Target, a DMP19 family protein from Flavobacterium: MKTEKERIEKIKRHKKTLPYIKKEELLNYNDNTWDLFFLLLSNYYEIMDIETEDDFTDSQRTLIAYNIMYGEITTGGFLELIKNGYGSYIFESIFSETLKKWGATEMAVHINKAKEIYFQNKTELEIVRTCEDLFDMYQQYPEFNVLDNEFFKIMNSESDKIKQYIQQHINEFAIVA

Starting design, a 63-residue minibinder: MKSFSFASMYAGQSLENLDEQIASYEDQFDRLVENNDDDDDIDDILLQLRMAKMMREFVERRQ

Folding the sequences together gives this model.
């Protein structure tokens, strides 16, 4: 059947992008949230290539997106994320919906608050990010200061919820040998 | 529900902006090392650098 053949081929491609991680290695990293994320993401970035990028699963892509968002916001806030061109990737995808399914509900709600402001101002934001520095962007869109502050309050606890989901669903992220 | 696409991640990118992002992360790395900051913070910056450099390669190949 066409649908069953397509499903089998998709499963084969996803196994190609799932790294093999030794159980002993996983145990060394599993207790600390960002150690676990580092273990998984470093393996993804080693195998990621223009030919394999489409083979990554939604779970792997969600963790990649979380790392990007976390790094951008902790560097310069939500407007840093937008300035560097990640707005569509973070706000126009299944990212927040997937985080909610994983149990990071406060982060999903928070991303959706930022998403509403992004969409209300998208045309201007996509122009100003090419020609305004970050300081001037925060002068024009000061509501992101509040969003940044709330992110900092929840980021550690929500990251821990993501770790818990990964620990309970490790086969979505790696092949443990 | 919209699936992820790495094409959408690169749609707003330019080599100039990626070079600025990479330089910013390199500067943050230098500051964290100089200040003997937490290894977890240094590892985070190295992951961001690896991702940004990979994105730069992909954008360059598509030009």
């Amino acid at each position: 059947m066409k649908t069953e053949k397509e499903r089998i081929e998709k499963i084969k491609r996803h196994k190609k992008t799932l790294p093999y991680i030794k159980k002993e290695e996983l145990l060394n990293y599993n207790d600390n949230t960002w150690d676990l994320f580092f273990l998984l993401l470093s393996n993804y970035y080693e195998i990621m290539d223009i030919e394999t990028e489409d083979d990554f699963t939604d779970s792997q892509r969600t963790l990649i997106a979380y790392n990007i968002m976390y790094g951008e916001i902790t560097t310069g806030g939500f407007l840093e994320l937008i300035k560097n061109g990640y707005g569509s990737y973070i706000f126009e995808s299944i990212f927040s919906e997937t985080l909610k399914k994983w149990g990071a509900t406060e982060m999903a709600v928070h991303i959706n608050k930022a998403k509403e402001i992004y969409f209300q101002n998208k045309t201007e934001l996509e122009i100003v990010r090419t020609c305004e520095d970050l300081f001037d962007m925060y002068q024009q869109y000061p509501e992101f200061n509040v969003l940044d502050n709330e992110f900092f309050k929840i980021m550690n606890s929500e990251s821990d919820k993501i770790k818990q989901y990964i620990q309970q669903h490790i086969n979505e992220f790696a092949i443990v040998a | 529900m919209k699936s992820f696409s790495f094409a959408s991640m690169y749609a707003g990118q330019s080599l100039e902006n990626l070079d600025e992002q990479i330089a910013s992360y390199e500067d943050q790395f230098d500051r964290l090392v100089e200040n003997n900051d937490d290894d977890d913070d240094i590892d985070d910056i190295l992951l961001q650098l690896r991702m940004a450099k990979m994105m730069r390669e992909f954008v360059e190949r598509r030009q």

The site is mostly helical and includes the target's Trp34 to Tyr45 and Arg61 to Thr75 stretches, with loop residues such as Asp49 and Ile50. All structures and binding effects here are computed, not measured. Mutations are in the binder, and each variant is compared with the parent sequence, the best design so far.

Q: The starting design has no reliable pose, so its contacts are unknown. What does F6D+G12K+D40E do?

A: It is expected to hurt and is dropped. The variant also lacks a reliable pose, leaving no contacts to explain why.

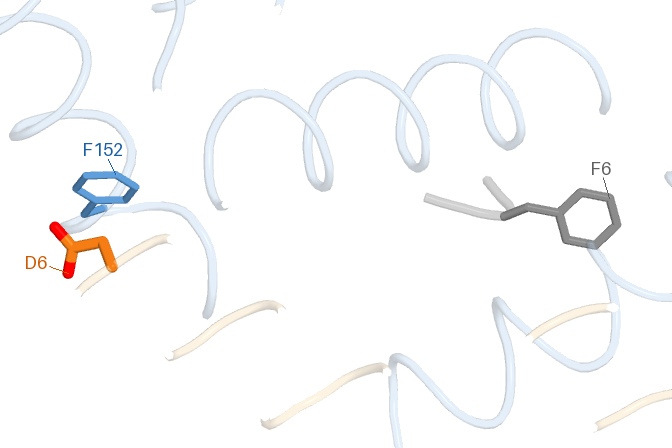
F6D near target Phe152, with the old binder overlaid on the new pose, the old side chain gray, the new orange and target residues blue. Dashes in these pictures mark polar contacts in a single prediction; the description keeps to bonds found in a majority of the models.

Q: From the same start, how does F4H+S8M fare?

A: Predicted binding is reduced, and the starting sequence stays. The binder's placement remains too uncertain to suggest a cause.

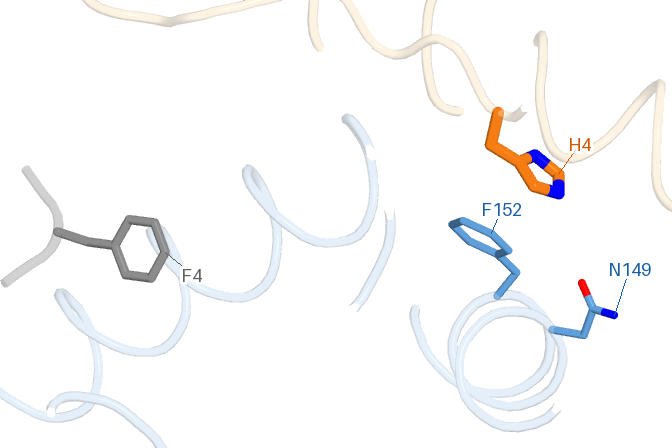
F4H near target Asn149 and Phe152, with the old binder overlaid on the new pose.

Q: D43S+R50L removes two charges, their partners unknown, from the binder's third helix. What follows?

A: The pair is expected to help and is kept. A pose emerges in which Ser43 hydrogen-bonds to target Asp35 and Leu50 rests against target Ser42. Removing an acid near Asp35 may relieve repulsion, though either mutation could be responsible.

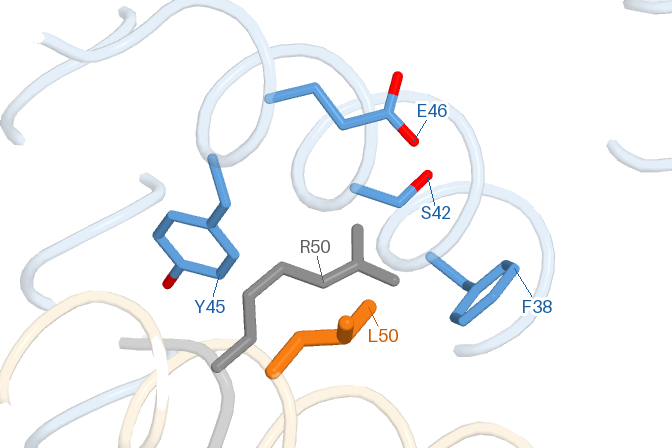
R50L with target Phe38, Ser42, Tyr45 and Glu46.

Q: Binder Leu18, in the second helix, only grazes target Tyr86. What is the effect of L18E?

A: It is predicted to be strongly deleterious, so Leu18 stays. The binder can no longer be placed reliably. Perhaps the leucine supports the binder's own fold in a way a charged residue cannot.

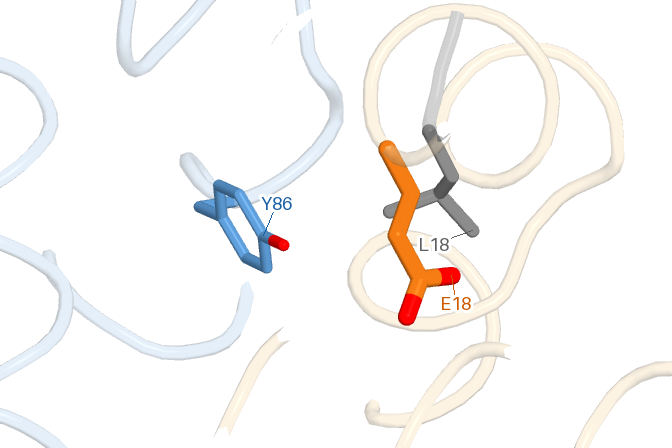
L18E beside target Tyr86, with the variant overlaid on the earlier pose.

Q: Binder loop residue Gln13 touches target Tyr86 and hydrogen-bonds to the Asn84 backbone, while binder Ser43 bonds to target Asp35. What about Q13V+S43N?

A: Predicted binding is about unchanged, and neither is kept. Val13 lies against target Gly85 and Tyr86, and Asn43 scarcely reaches Asp35. New hydrogen bonds elsewhere may offset those lost.

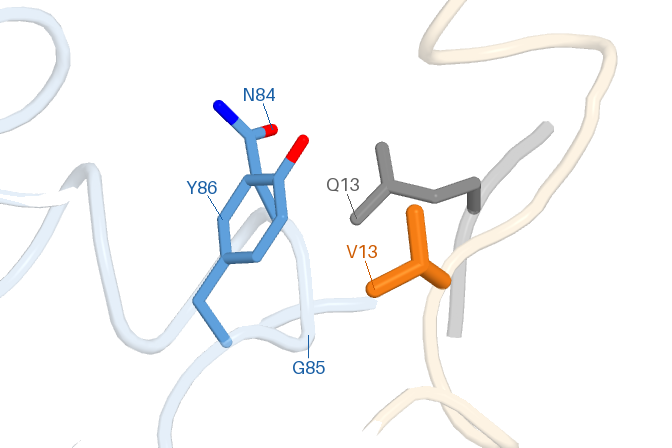
Q13V with target Asn84, Gly85 and Tyr86.

Q: Binder Gln21 (second helix) touches target Asn84. In the third helix, Asp44 touches target Tyr70 and Arg61 forms a salt bridge with target Asp49. How does Q21L+D44F+R61W compare?

A: The set is predicted to be neutral and is not adopted. Phe44 meets target Trp34, Tyr70 and Gly71, but Leu21 has no lasting contact and Trp61 touches only target Ile50. Gains and losses may cancel.

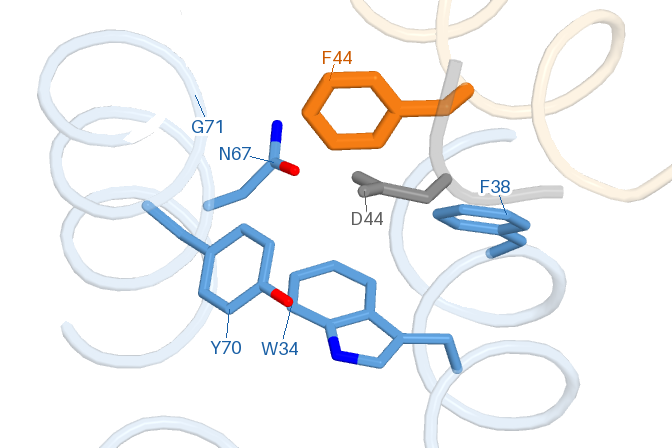
D44F among target Trp34, Phe38, Asn67, Tyr70 and Gly71.

Q: With binder Asp44 against target Tyr70, what does D44F do alone?

A: It is predicted to stabilize the complex greatly and joins the parent sequence. Phe44 sits against target Trp34 and Tyr70, aromatic rings that probably suit another ring better than a carboxylate. This implies that Q21L, R61W or both masked its benefit.

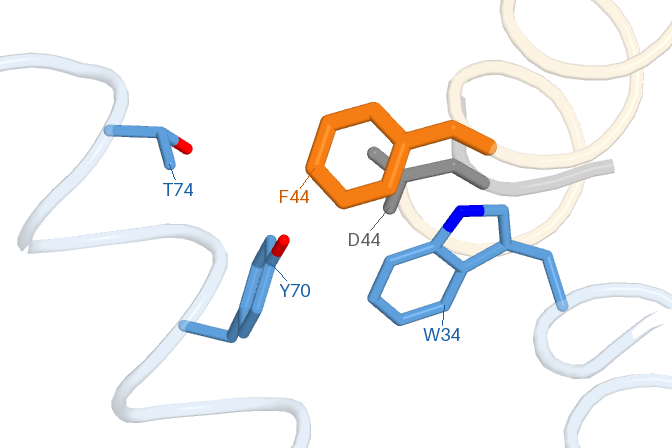
D44F with target Trp34, Tyr70 and Thr74.

Q: Binder Leu46, in the third helix, leans on target Phe38. Does L46Q matter?

A: Predicted binding is essentially unchanged, and Leu46 remains. Gln46 hardly reaches Phe38, suggesting that this contact contributes little.

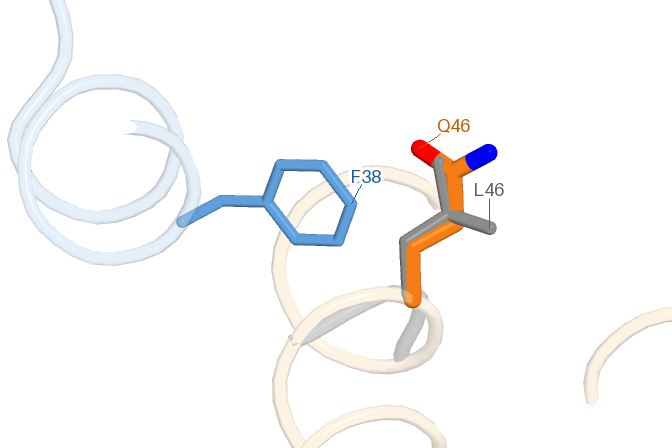
L46Q beside target Phe38.

Q: Further along that helix, Met51 contacts target Leu41, Ile64, Asn67 and Ile68. What happens with M51V?

A: It is predicted to be neutral and is set aside. The shorter valine retains only Ile68, so methionine's reach seems dispensable, perhaps because binder Leu47 and Gln48 pick up contacts.

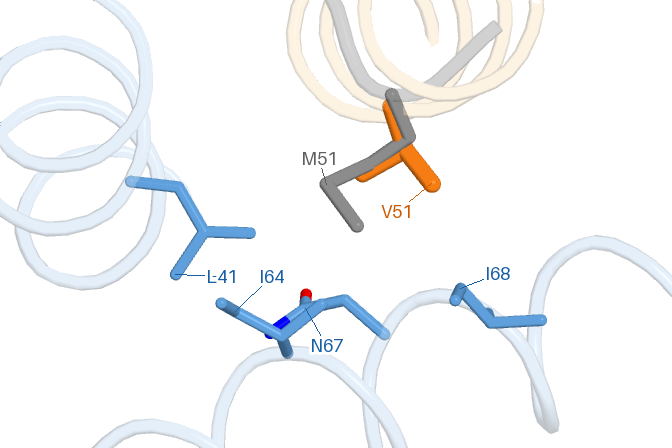
M51V with target Leu41, Ile64, Asn67 and Ile68.

Q: Binder Leu46 touches target Phe38, and Arg62, near the binder's end, touches target Ile50 and pairs with Glu53. What does L46V+R62H do?

A: This variant is less likely to bind, by the model, and is dropped. Val46 still meets Phe38 and His62 still meets Ile50, but the salt bridge is gone. Since position 46 tolerates glutamine, the lost charge is the likelier cause.

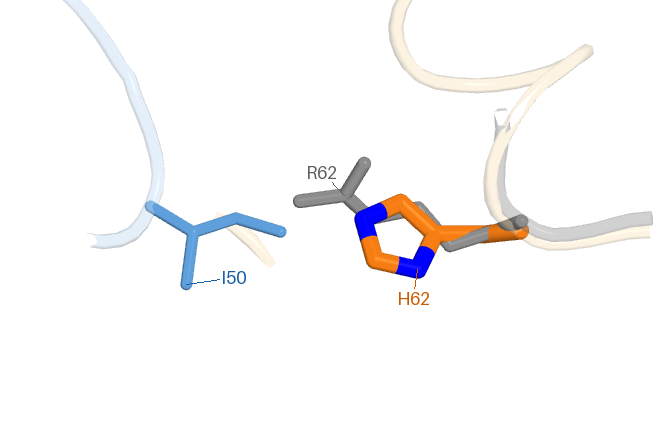
R62H beside target Ile50, with the old binder overlaid on the new pose.

Q: In the binder's third helix, Gln48 brushes target Asn67 and Gly71, and Glu57 hydrogen-bonds to target Tyr45. How does Q48V+E57R fare?

A: It is expected to hurt, so the parent sequence stands. Val48 makes the same faint contacts, while Arg57 only skims target Tyr45 and Met48. The lost hydrogen bond may contribute, as may others lost by binder Gln13 and Tyr25.

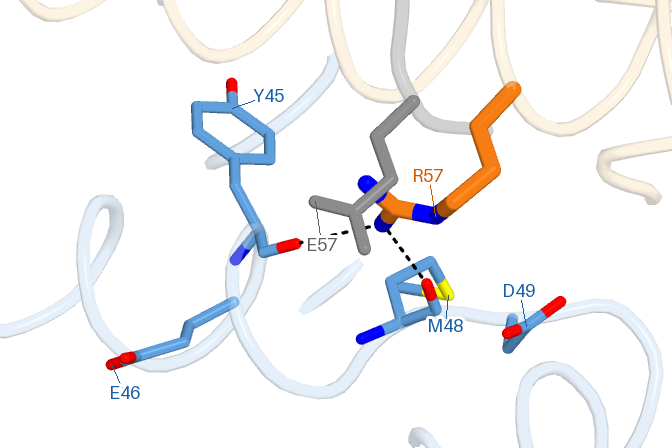
E57R with target Tyr45, Glu46, Met48 and Asp49.

Q: Binder Met9, in the first helix, nestles against target Ile68, Tyr86 and Tyr89, while binder Gln48 lightly touches target Asn67 and Gly71. What about M9K+Q48F?

A: Predicted binding is sharply reduced, and both are discarded. No dependable pose remains. Lysine may put a charge into a hydrophobic patch, or phenylalanine may crowd the interface.

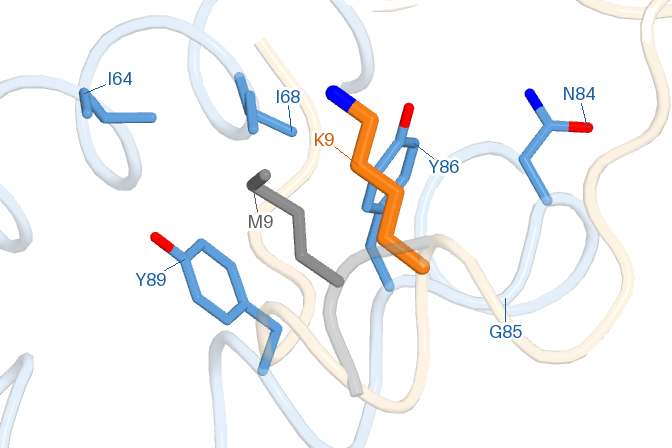
M9K near target Ile68, Tyr86 and Tyr89, with the variant overlaid on the earlier pose.

Q: In the binder's third helix, Lys53 grazes target Tyr45 and Met55 rests on target Tyr86. What follows from K53I+M55R?

A: The pair is predicted to destabilize the complex greatly and is rejected. Ile53 still grazes Tyr45, while Arg55 reaches target Ile68 and hydrogen-bonds to Tyr86. These contacts do not readily explain the drop, though burying arginine's charge could be costly.

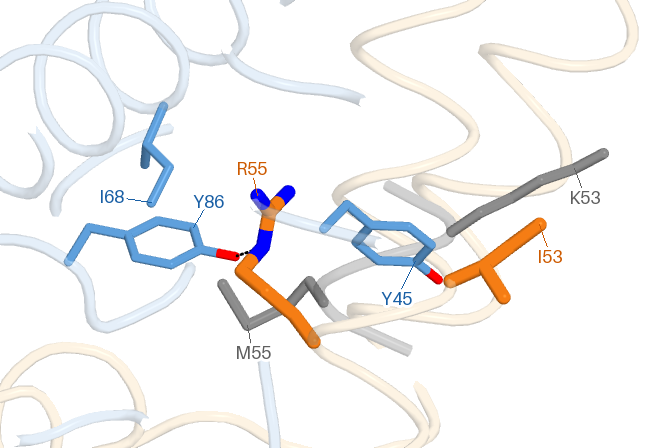
K53I+M55R with target Tyr45, Ile68 and Tyr86.

Q: Binder Gly12, in the first helix, hardly meets target Asn84, and binder Met51 lies against target Leu41, Ile64, Asn67 and Ile68. What does G12N+M51R do?

A: It is predicted to be beneficial, and both carry forward. Asn12 touches target Gly85 and hydrogen-bonds to Ser88. Arg51 lies along target Tyr45 and Ile68 and forms a salt bridge with Glu72. Either new polar interaction could account for the gain.

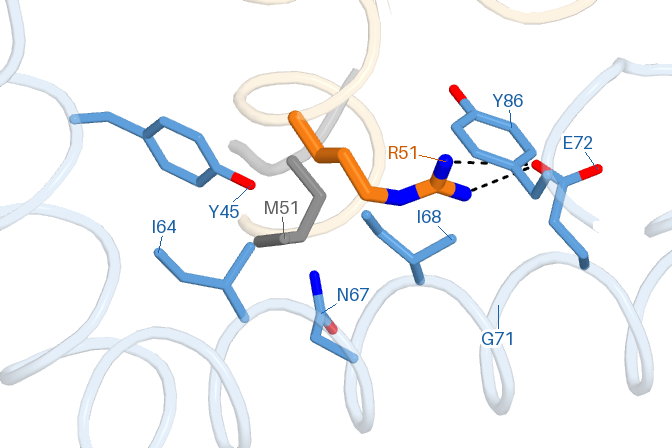
M51R with target residues including Tyr45, Ile68 and Glu72.

Q: Binder Gln21 now hydrogen-bonds to target Glu72. Binder Ser8 (first helix) and Asp39 (a loop) just reach target Ser88 and Asp35, respectively. How does S8A+Q21F+D39S compare?

A: Predicted binding is improved, and all three are kept. Phe21 lies against target Glu72 and Thr75, Ala8 stays marginal, and Ser39 has no persistent contact. The ring's broad surface may help, as may having less negative charge near Asp35.

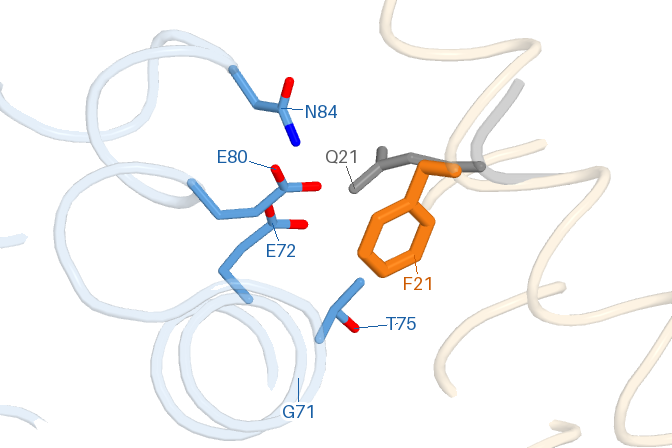
Q21F with target Gly71, Glu72, Thr75, Glu80 and Asn84.

Q: Binder Gln13 hydrogen-bonds to target Tyr86 and the Asn84 backbone. What is the effect of Q13K?

A: It is predicted to be deleterious, so Gln13 stays. Lys13 touches target Asn84, Gly85 and Tyr86 but bonds to the Gly85 backbone instead. Because valine is tolerated here in an earlier pair, lysine's charge or length may matter as well as the lost bonds.

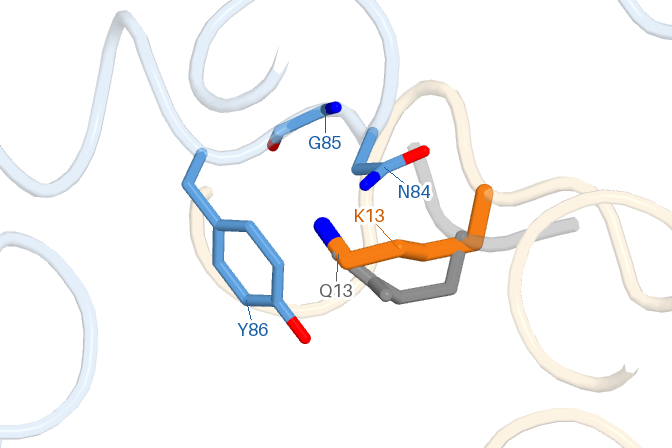
Q13K with target Asn84, Gly85 and Tyr86.

Q: Binder Phe21 contacts target Glu72 and Thr75, and binder Arg61 pairs with target Asp49. What happens with F21L+R61L?

A: The model makes this variant less likely to bind, and it is dropped. Leu21 scarcely reaches the ring's partners, and Leu61 trades the salt bridge for contact with target Ile50. Either loss could matter, echoing Q21L+D44F+R61W.

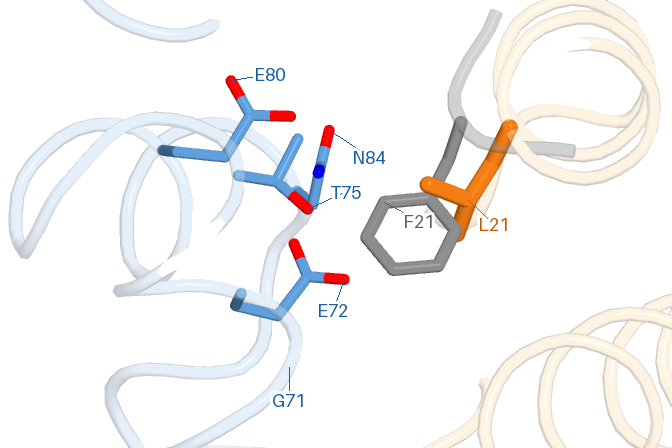
F21L with target Gly71, Glu72, Thr75, Glu80 and Asn84.

Q: Binder Met55 now has no stable target contact, while Phe58, a turn further on, rests on target Asp49 and Ile50. What about M55I+F58L?

A: The pair is expected to hurt and is not kept. Ile55 gains target Tyr86, but Leu58 loses Ile50. The smaller leucine may cover this loop less well, or the branched isoleucine may suit the helix poorly.

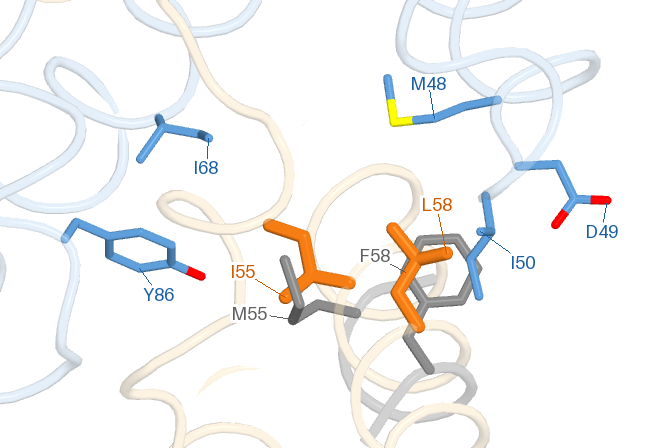
M55I+F58L with target Met48, Asp49, Ile50, Ile68 and Tyr86.

The best design overall carries S8A+G12N+Q21F+D39S+D43S+D44F+R50L+M51R. It has a confidently modelled interface and is predicted to be far more likely to bind than the start.

Final sequence: MKSFSFAAMYANQSLENLDEFIASYEDQFDRLVENNDDSDDISFILLQLLRAKMMREFVERRQ

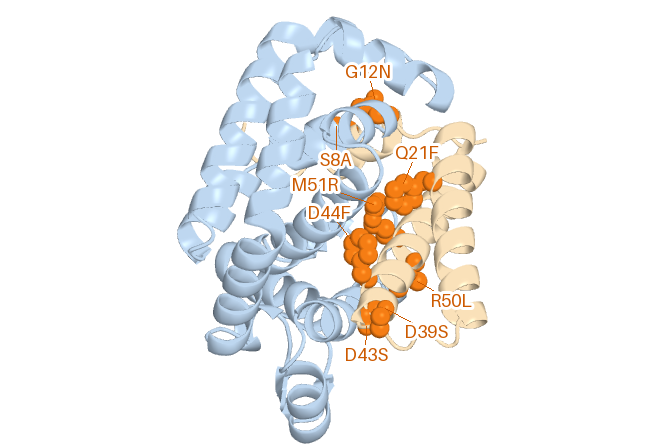
The final complex, with the target pale blue, the binder pale orange and side chains that differ from the start as orange spheres.

Against this target, the predictions favor a helix with a hydrophobic face and well-placed polar partners. The clearest preference is for an aromatic ring at binder position 44, against target Trp34 and Tyr70. Binder Leu47, Leu50, Met54 and Phe58 continue that face across target Phe38, Tyr45 and Ile50, while binder Phe4 and Met9 cover the area around target Tyr89.

With support only from combined mutations, the predictions also favor phenylalanine at binder position 21, asparagine at 12, serines at 39 and 43 in place of acids near target Asp35, and arginines at 51, 61 and 62, which can pair with target Glu72, Asp49 and Glu53. Binder position 46 appears more forgiving.

In the binder, the predictions disfavor glutamate at 18 and lysine in place of the hydrogen-bonding Gln13, each tested alone. Positive charge at 9 or 55, near target Ile68 and Tyr86, and hydrophobic replacements for binder Gln48 also look best avoided, although no variant isolates them.